Q: An aspartate sits between a proline and a cysteine in a loop of our target, a rubredoxin-like domain-containing protein. How does an 83-residue minibinder meet this site?

The target sequence: MRDWGEYDLNYYFCDACRYCFSAEKLPDRCPDCGAQIYKEKPAVRLANKNEIEELLRIRAEDNN

The starting binder: GLNISEADYLRLRDMIRQKMHIFRRSGERAFMAIHRNSLRIMIERYSFRTVRRVFFRYIASSKAFSADDARRFLRILRRVARQ

Co-folded model of the target and the binder:
């Protein structure tokens, strides 16, 4: 049963296609472009503060 | 319809949303310098036809963009698709 009704989400960023998204855990590949590796590193990483702020700004603008 | 899953539709729409907002803020030259490759990857994965259809559904549902914004972004999509 759910006692607090809340999920912890992390924000991720794909360096190959530059998609920023939230998910419960780090995926093996980008959910949009499918990339696993970009320039010899994992394509998907934790998003930085600026990337998260931009995503949240974009989501807020559409909902107005 | 679109011949993609609902999950893929929502993700593609979210990707298009993000690119449209960045495009409007940065202008075409700056946007293409950073995002041209990501547009190519999106079109290769989903096809231009599917990307265009999701784009039009997003634009129809959003109040954030002028017709001119939409027209300019579509032109960019077509240009990248021709490569």
């Amino acid at each position: 049963m759910r006692d607090w009704g809340e999920y912890d989400l992390n924000y991720y960023f794909c360096d190959a296609c530059r998609y920023c998204f939230s998910a419960e855990k780090l995926p093996d590949r980008c959910p949009d472009c499918g990339a696993q590796i970009y320039k010899e590193k994992p394509a998907v990483r934790l998003a930085n503060k600026n990337e998260i702020e931009e995503l949240l700004r974009i989501r807020a603008e559409d909902n107005n | 319809g679109l011949n993609i899953s609902e999950a893929d539709y929502l993700r593609l729409r979210d990707m298009i949303r993000q690119k449209m907002h960045i495009f409007r803020r940065s202008g075409e030259r700056a946007f293409m310098a950073i995002h041209r490759n990501s547009l190519r990857i999106m079109i290769e994965r989903y096809s231009f036809r599917t990307v265009r259809r999701v784009f039009f559904r997003y634009i129809a549902s959003s109040k954030a963009f002028s017709a001119d914004d939409a027209r300019r972004f579509l032109r960019i999509l077509r240009r990248v698709a021709r490569q």

A: Binder helices 1 and 2 surround that aspartate, target Asp32, and the nearby target residues Cys17, Tyr19 and Cys33. Helix 1 also crosses a target helix bearing Glu54, Ile58, Glu61 and Asp62. All structures and substitution effects here are computational predictions, not measurements.

Q: The first round changes binder Leu12 to Ile. What happens?

A: It is expected to reduce affinity. Leu12, in helix 1, only grazes target Asp32, yet with Ile the binder cannot be placed reliably. That faint contact hardly explains the result. The starting design remains the incumbent, the best so far, on which each round builds.

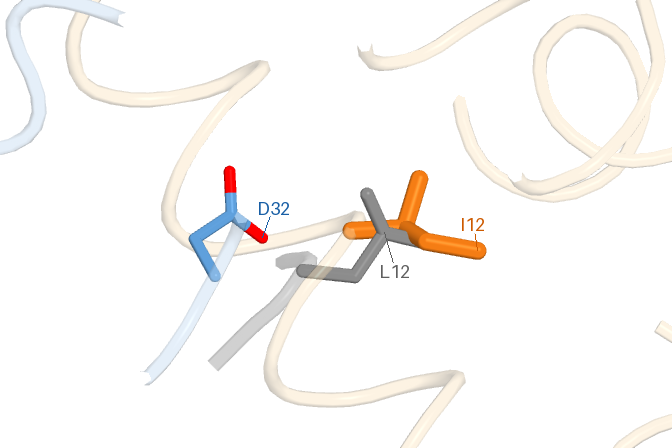
Leu12 to Ile near target Asp32, with the old side chain gray, the new one orange and target residues blue. Dashes in these pictures mark polar contacts in a single prediction; the text counts only contacts that most of the models share.

Q: What about Met15 to Arg with Phe56 to Arg?

A: The pair is expected to enhance affinity and is carried forward. Met15 lies against target Cys17, Tyr19 and Asp32; Arg keeps the latter two and forms a salt bridge with the aspartate. The binder shifts, adding bridges from its Lys19 to target Asp32 and its Asp14 to target Arg59. Charge pairing plausibly helps, though position 56, without steady contact in helix 3, may contribute.

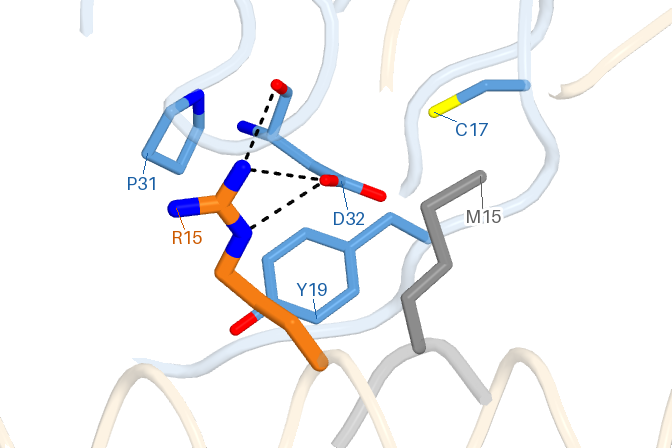
Met15 to Arg beside target Cys17, Tyr19 and Asp32.

Q: And Lys63 to Ser with Phe65 to Tyr?

A: Predicted affinity falls. In this binder loop, Ser retains little of the lysine's contact with target Asn64, and Tyr loses the phenylalanine's light touch on target Asp62.

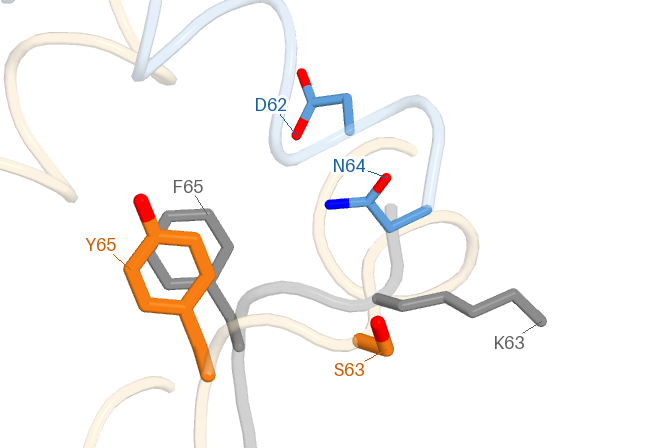
Lys63 to Ser and Phe65 to Tyr, with target Asp62 and Asn64.

Q: How do Gln18 to Leu and Lys63 to Arg fare?

A: They are expected to reduce affinity greatly, leaving no dependable binding arrangement. Gln18, in helix 1, nestles against target Tyr19 and Leu55 and hydrogen-bonds to the target's Cys20 backbone. Leu cannot make that bond, a possible cause, although the loop changes too.

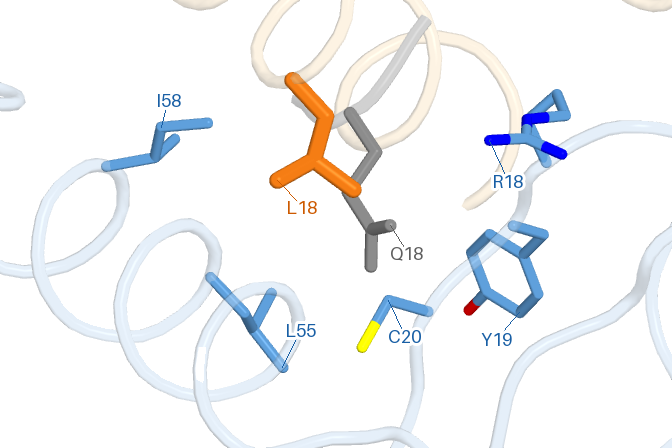
Gln18 to Leu among target Tyr19, Cys20 and Leu55.

Q: What of Ile22 to Leu, Ile41 to Arg and Ala64 to Val?

A: Affinity is expected to rise, and all three join the incumbent. In helix 2, Ile41 scarcely reaches target Cys33, whereas Arg rests against it and hydrogen-bonds to its backbone. Position 22 still skims target Cys17 and Arg18, and position 64 still meets target Glu61. The new bond may matter, but it is not isolated, and hydrogen bonds elsewhere disappear.

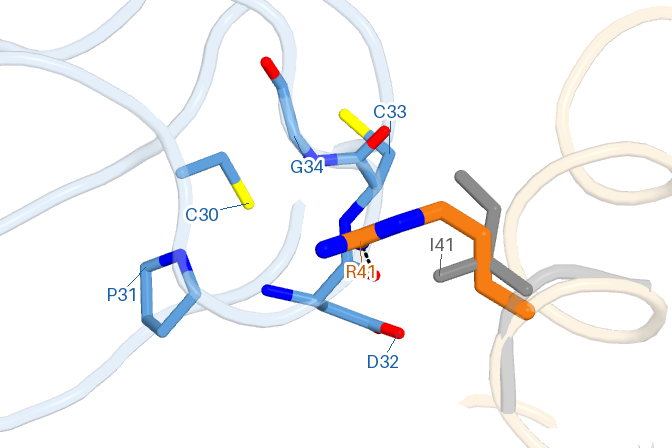
Ile41 to Arg by target Asp32 and Cys33.

Q: Suppose we change Leu22 to Phe.

A: That is expected to reduce affinity. Leu brushes target Cys17 and Arg18, Phe only the latter. The ring may fit this edge poorly, though such marginal contacts settle little.

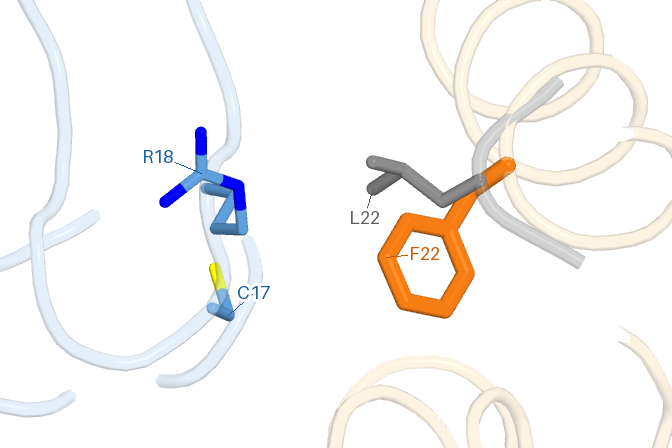
Leu22 to Phe near target Cys17 and Arg18.

Q: What follows from Arg15 to Gln, Ile34 to Ala and Arg71 to Glu?

A: A large loss of affinity is predicted. Gln15 hydrogen-bonds to target Asp32 but lacks the charge for a salt bridge. Ala34 gives up the isoleucine's packing against target Cys17. Both losses could matter; position 71, in helix 4, has no lasting contact either way.

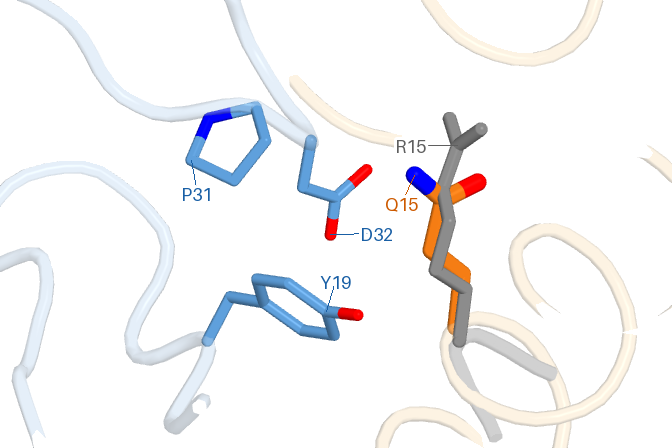
Arg15 to Gln with target Tyr19 and Asp32.

Q: And Ser38 to Asp with Lys63 to Gly?

A: Expected affinity drops sharply, and the binder's placement becomes uncertain. Ser38, in helix 2, hydrogen-bonds to target Asp32, so Asp would probably bring two negative charges together. Gly also removes a side chain that grazes target Asn64.

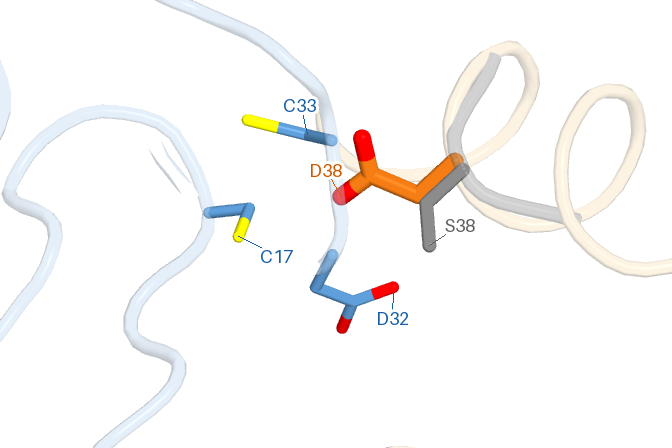
Ser38 to Asp, overlaid on the earlier pose, with target Cys17, Asp32 and Cys33.

Q: What does Glu6 to Trp do?

A: It is expected to reduce affinity. Neither residue, early in helix 1, holds a target contact. The binder adopts a different pose, for reasons the contacts do not reveal.

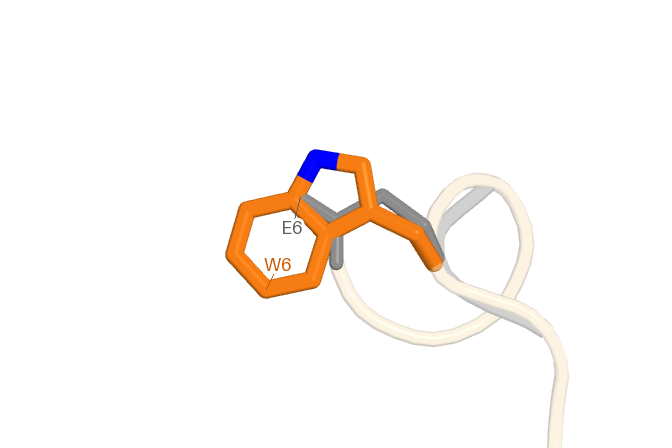
Glu6 to Trp, with the old binder overlaid on the new pose.

Q: How about Leu10 to Met, Lys19 to Arg and His21 to Asn?

A: Much weaker binding is predicted, with no trustworthy pose. In the incumbent, Lys19 pairs with target Asp32, His21 leans on target Ile58, and Leu10 has no steady partner. Arg keeps the charge but alters the shape, and Asn removes a ring; their effects cannot be separated.

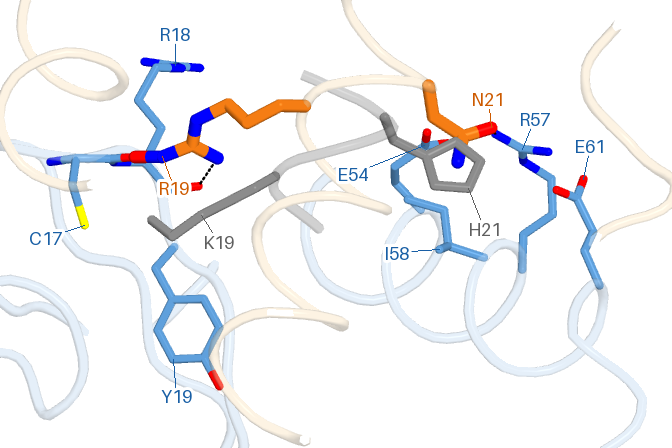
His21 to Asn and Lys19 to Arg, with target Cys17, Tyr19 and Ile58.

Q: And Arg41 to Leu with Tyr58 to Lys?

A: This round is expected to reduce affinity. Leu41 still touches target Cys33 but cannot hydrogen-bond to its backbone. Lys58, in helix 3, gains a salt bridge to target Asp62, apparently too little to compensate.

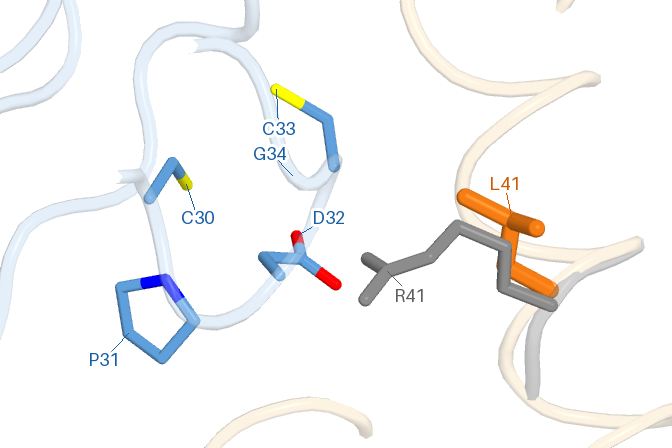
Arg41 to Leu beside target Asp32 and Cys33.

Q: What happens with His35 to Asn?

A: It is expected to enhance affinity and enters the incumbent. His35, in helix 2, lies against target Cys17; Asn instead hydrogen-bonds to that residue's backbone, while binder Ile34 gains packing against target Arg18. The smaller amide may let this helix seat better.

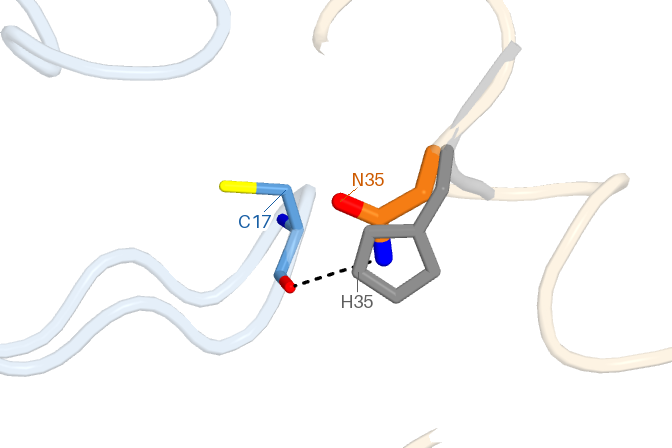
His35 to Asn at target Cys17.

Q: What about His21 to Arg, Asn37 to Glu and Arg41 to Tyr?

A: Predicted affinity falls steeply. Arg21 gains salt bridges to target Glu61 and Asp62, but positions 37 and 41 lose their bonds to the backbone of target Cys33 and Asp32, respectively. Binder Asn35 loses its bond too. Added charge pairs seem unable to replace this network.

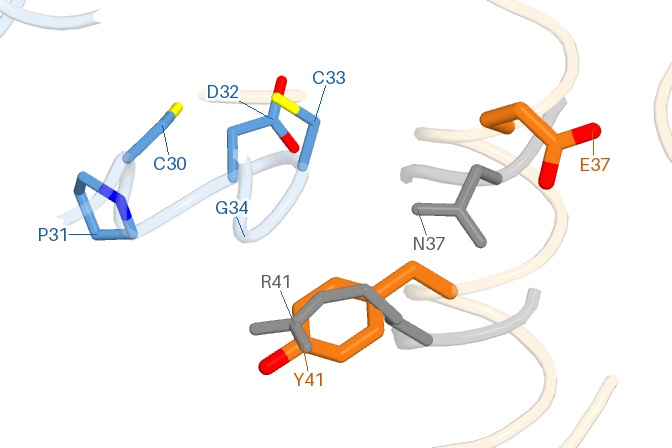
Arg41 to Tyr and Asn37 to Glu by target Asp32 and Cys33.

Q: And Arg17 to Ile with Val64 to Met?

A: Reduced affinity is expected. Arg17 stretches from helix 1 across target Ile58 and Arg59 and forms a salt bridge with target Asp62. Ile escapes the neighboring positive charge but keeps only packing with the aspartate, perhaps a poor trade. Met64, like Val, meets target Glu61.

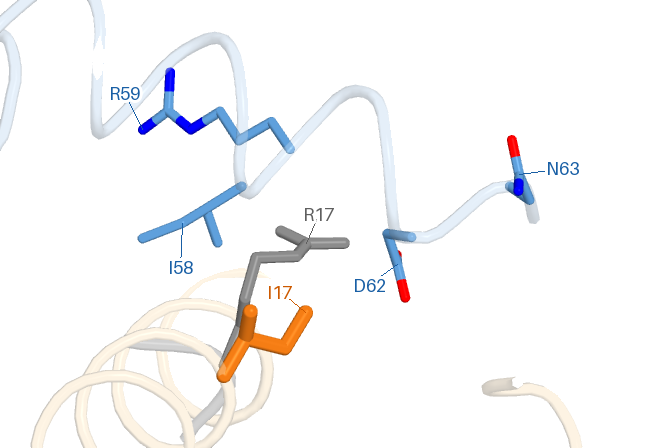
Arg17 to Ile facing target Ile58, Arg59 and Asp62.

Q: How do Ile34 to Val and Ser38 to Phe compare?

A: They are expected to reduce affinity substantially, and no convincing pose emerges. Phe cannot reproduce the serine's bond to target Asp32 and may crowd that loop. Val shortens the side chain resting on target Arg18.

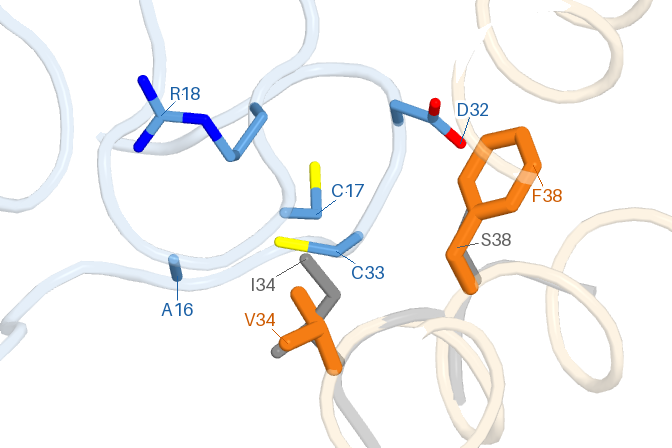
Ser38 to Phe and Ile34 to Val, overlaid on the earlier pose, with target Arg18, Asp32 and Cys33.

Q: What of Leu22 to Ile with Ile34 to Leu?

A: Modelled affinity is far lower. Ile22 settles against target Arg18, but position 34 leaves it and merely skims target Ala16, Cys17 and Tyr38. Binder Asn35 also loses its bond to the target backbone. Since these side chains are isomers, branching probably matters.

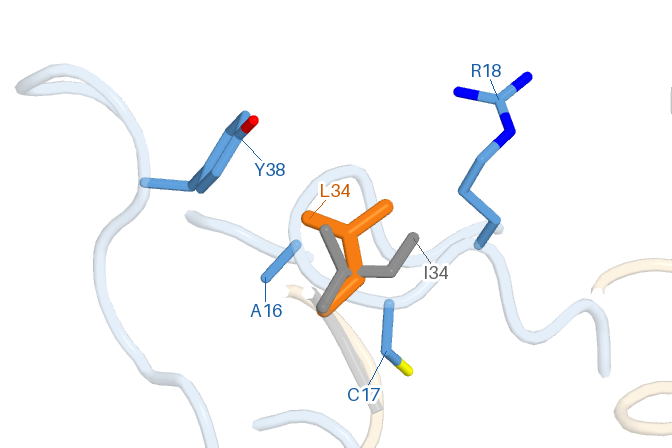
Ile34 to Leu among target Ala16, Cys17, Arg18 and Tyr38.

Q: And Arg24 to Tyr, Asn35 to His and Arg41 to Met?

A: A large reduction in affinity is expected. Met41 stays against target Cys33 but loses the arginine's bond to the target's Asp32 backbone. Tyr24 drops a faint contact with target Glu61. His35 keeps the backbone bond to target Cys17 here, so that bond alone may not explain Asn's earlier advantage.

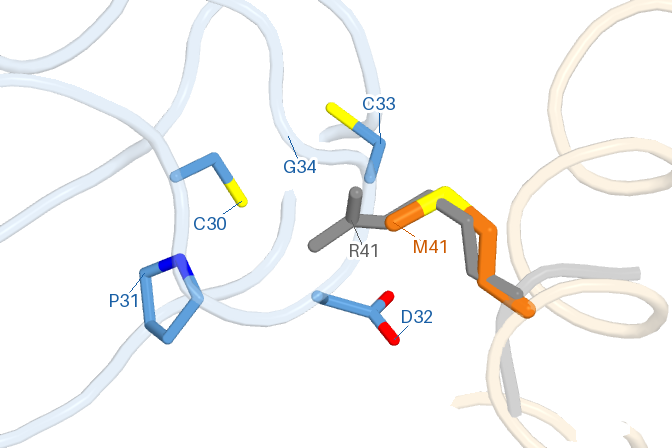
Arg41 to Met near target Asp32 and Cys33.

Q: What does Gln18 to Tyr bring?

A: It is expected to reduce affinity greatly. Tyr keeps the packing and adds target Ile58, but its hydrogen bond moves from the backbone of target Cys20 to that of target Arg18. Binder Asp14 loses its salt bridge and Asn35 its hydrogen bond, suggesting that the bulkier ring disturbs the wider fit.

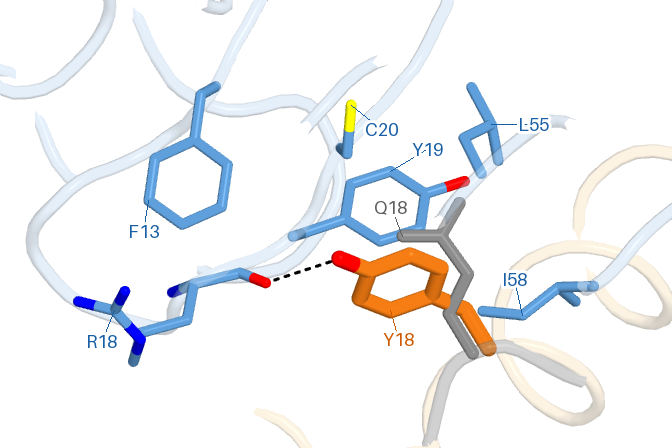
Gln18 to Tyr among target Arg18, Tyr19, Cys20 and Ile58.

Q: And Asn37 to Leu with Tyr58 to Phe?

A: Expected affinity is essentially unchanged, so the incumbent stays. Leu37 loses the bond to the target's Cys33 backbone, and Phe58 lies against target Asp62 without the tyrosine's hydrogen bond. Both bonds look dispensable, unless opposing effects cancel.

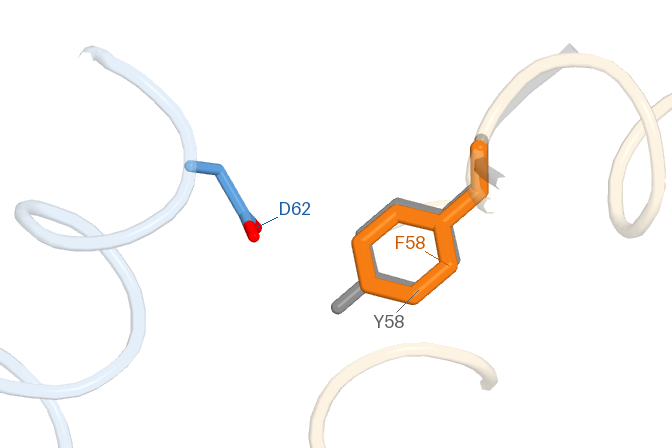
Tyr58 to Phe beside target Asp62.

Q: Which design comes out best overall?

A: The one carrying Met15 to Arg, Ile22 to Leu, His35 to Asn, Ile41 to Arg, Phe56 to Arg and Ala64 to Val. It is expected to bind far better than the start, with a confidently predicted interface.

Its sequence: GLNISEADYLRLRDRIRQKMHLFRRSGERAFMAINRNSLRRMIERYSFRTVRRVFRRYIASSKVFSADDARRFLRILRRVARQ

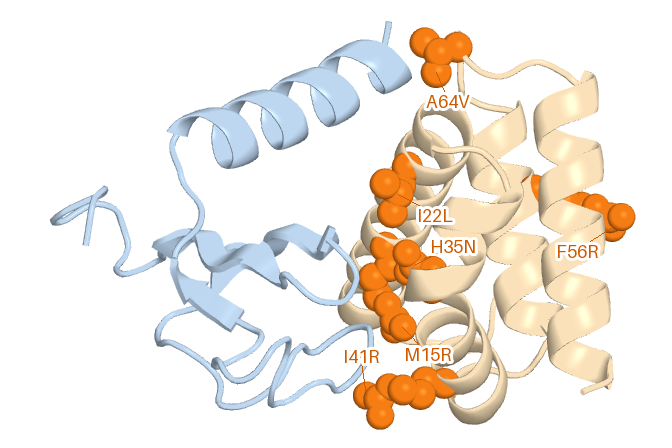
The final complex, target pale blue and binder pale orange, with side chains that differ from the start as orange spheres.

Q: So what does this target want from a binder?

A: The predictions favor positive charge and hydrogen-bond donors around target Asp32: binder Arg15 and Lys19 for salt bridges, a small Ser38, and Arg41 reaching the loop's backbone. They favor compact amides at binder positions 18 and 35, bonding to the backbone of target Cys20 and Cys17, with binder Ile34 against target Arg18. Along the target helix, binder Asp14, Arg17 and Arg25 pair with target Arg59, Asp62 and Glu54, respectively.

They disfavor Tyr at binder position 18, Phe at 22, Ile at 12 and Trp at 6. Less certainly, because those substitutions come in groups, they also disfavor acidic or bulky residues at 38, replacing Ile34, and removing arginine from 15, 17 or 41.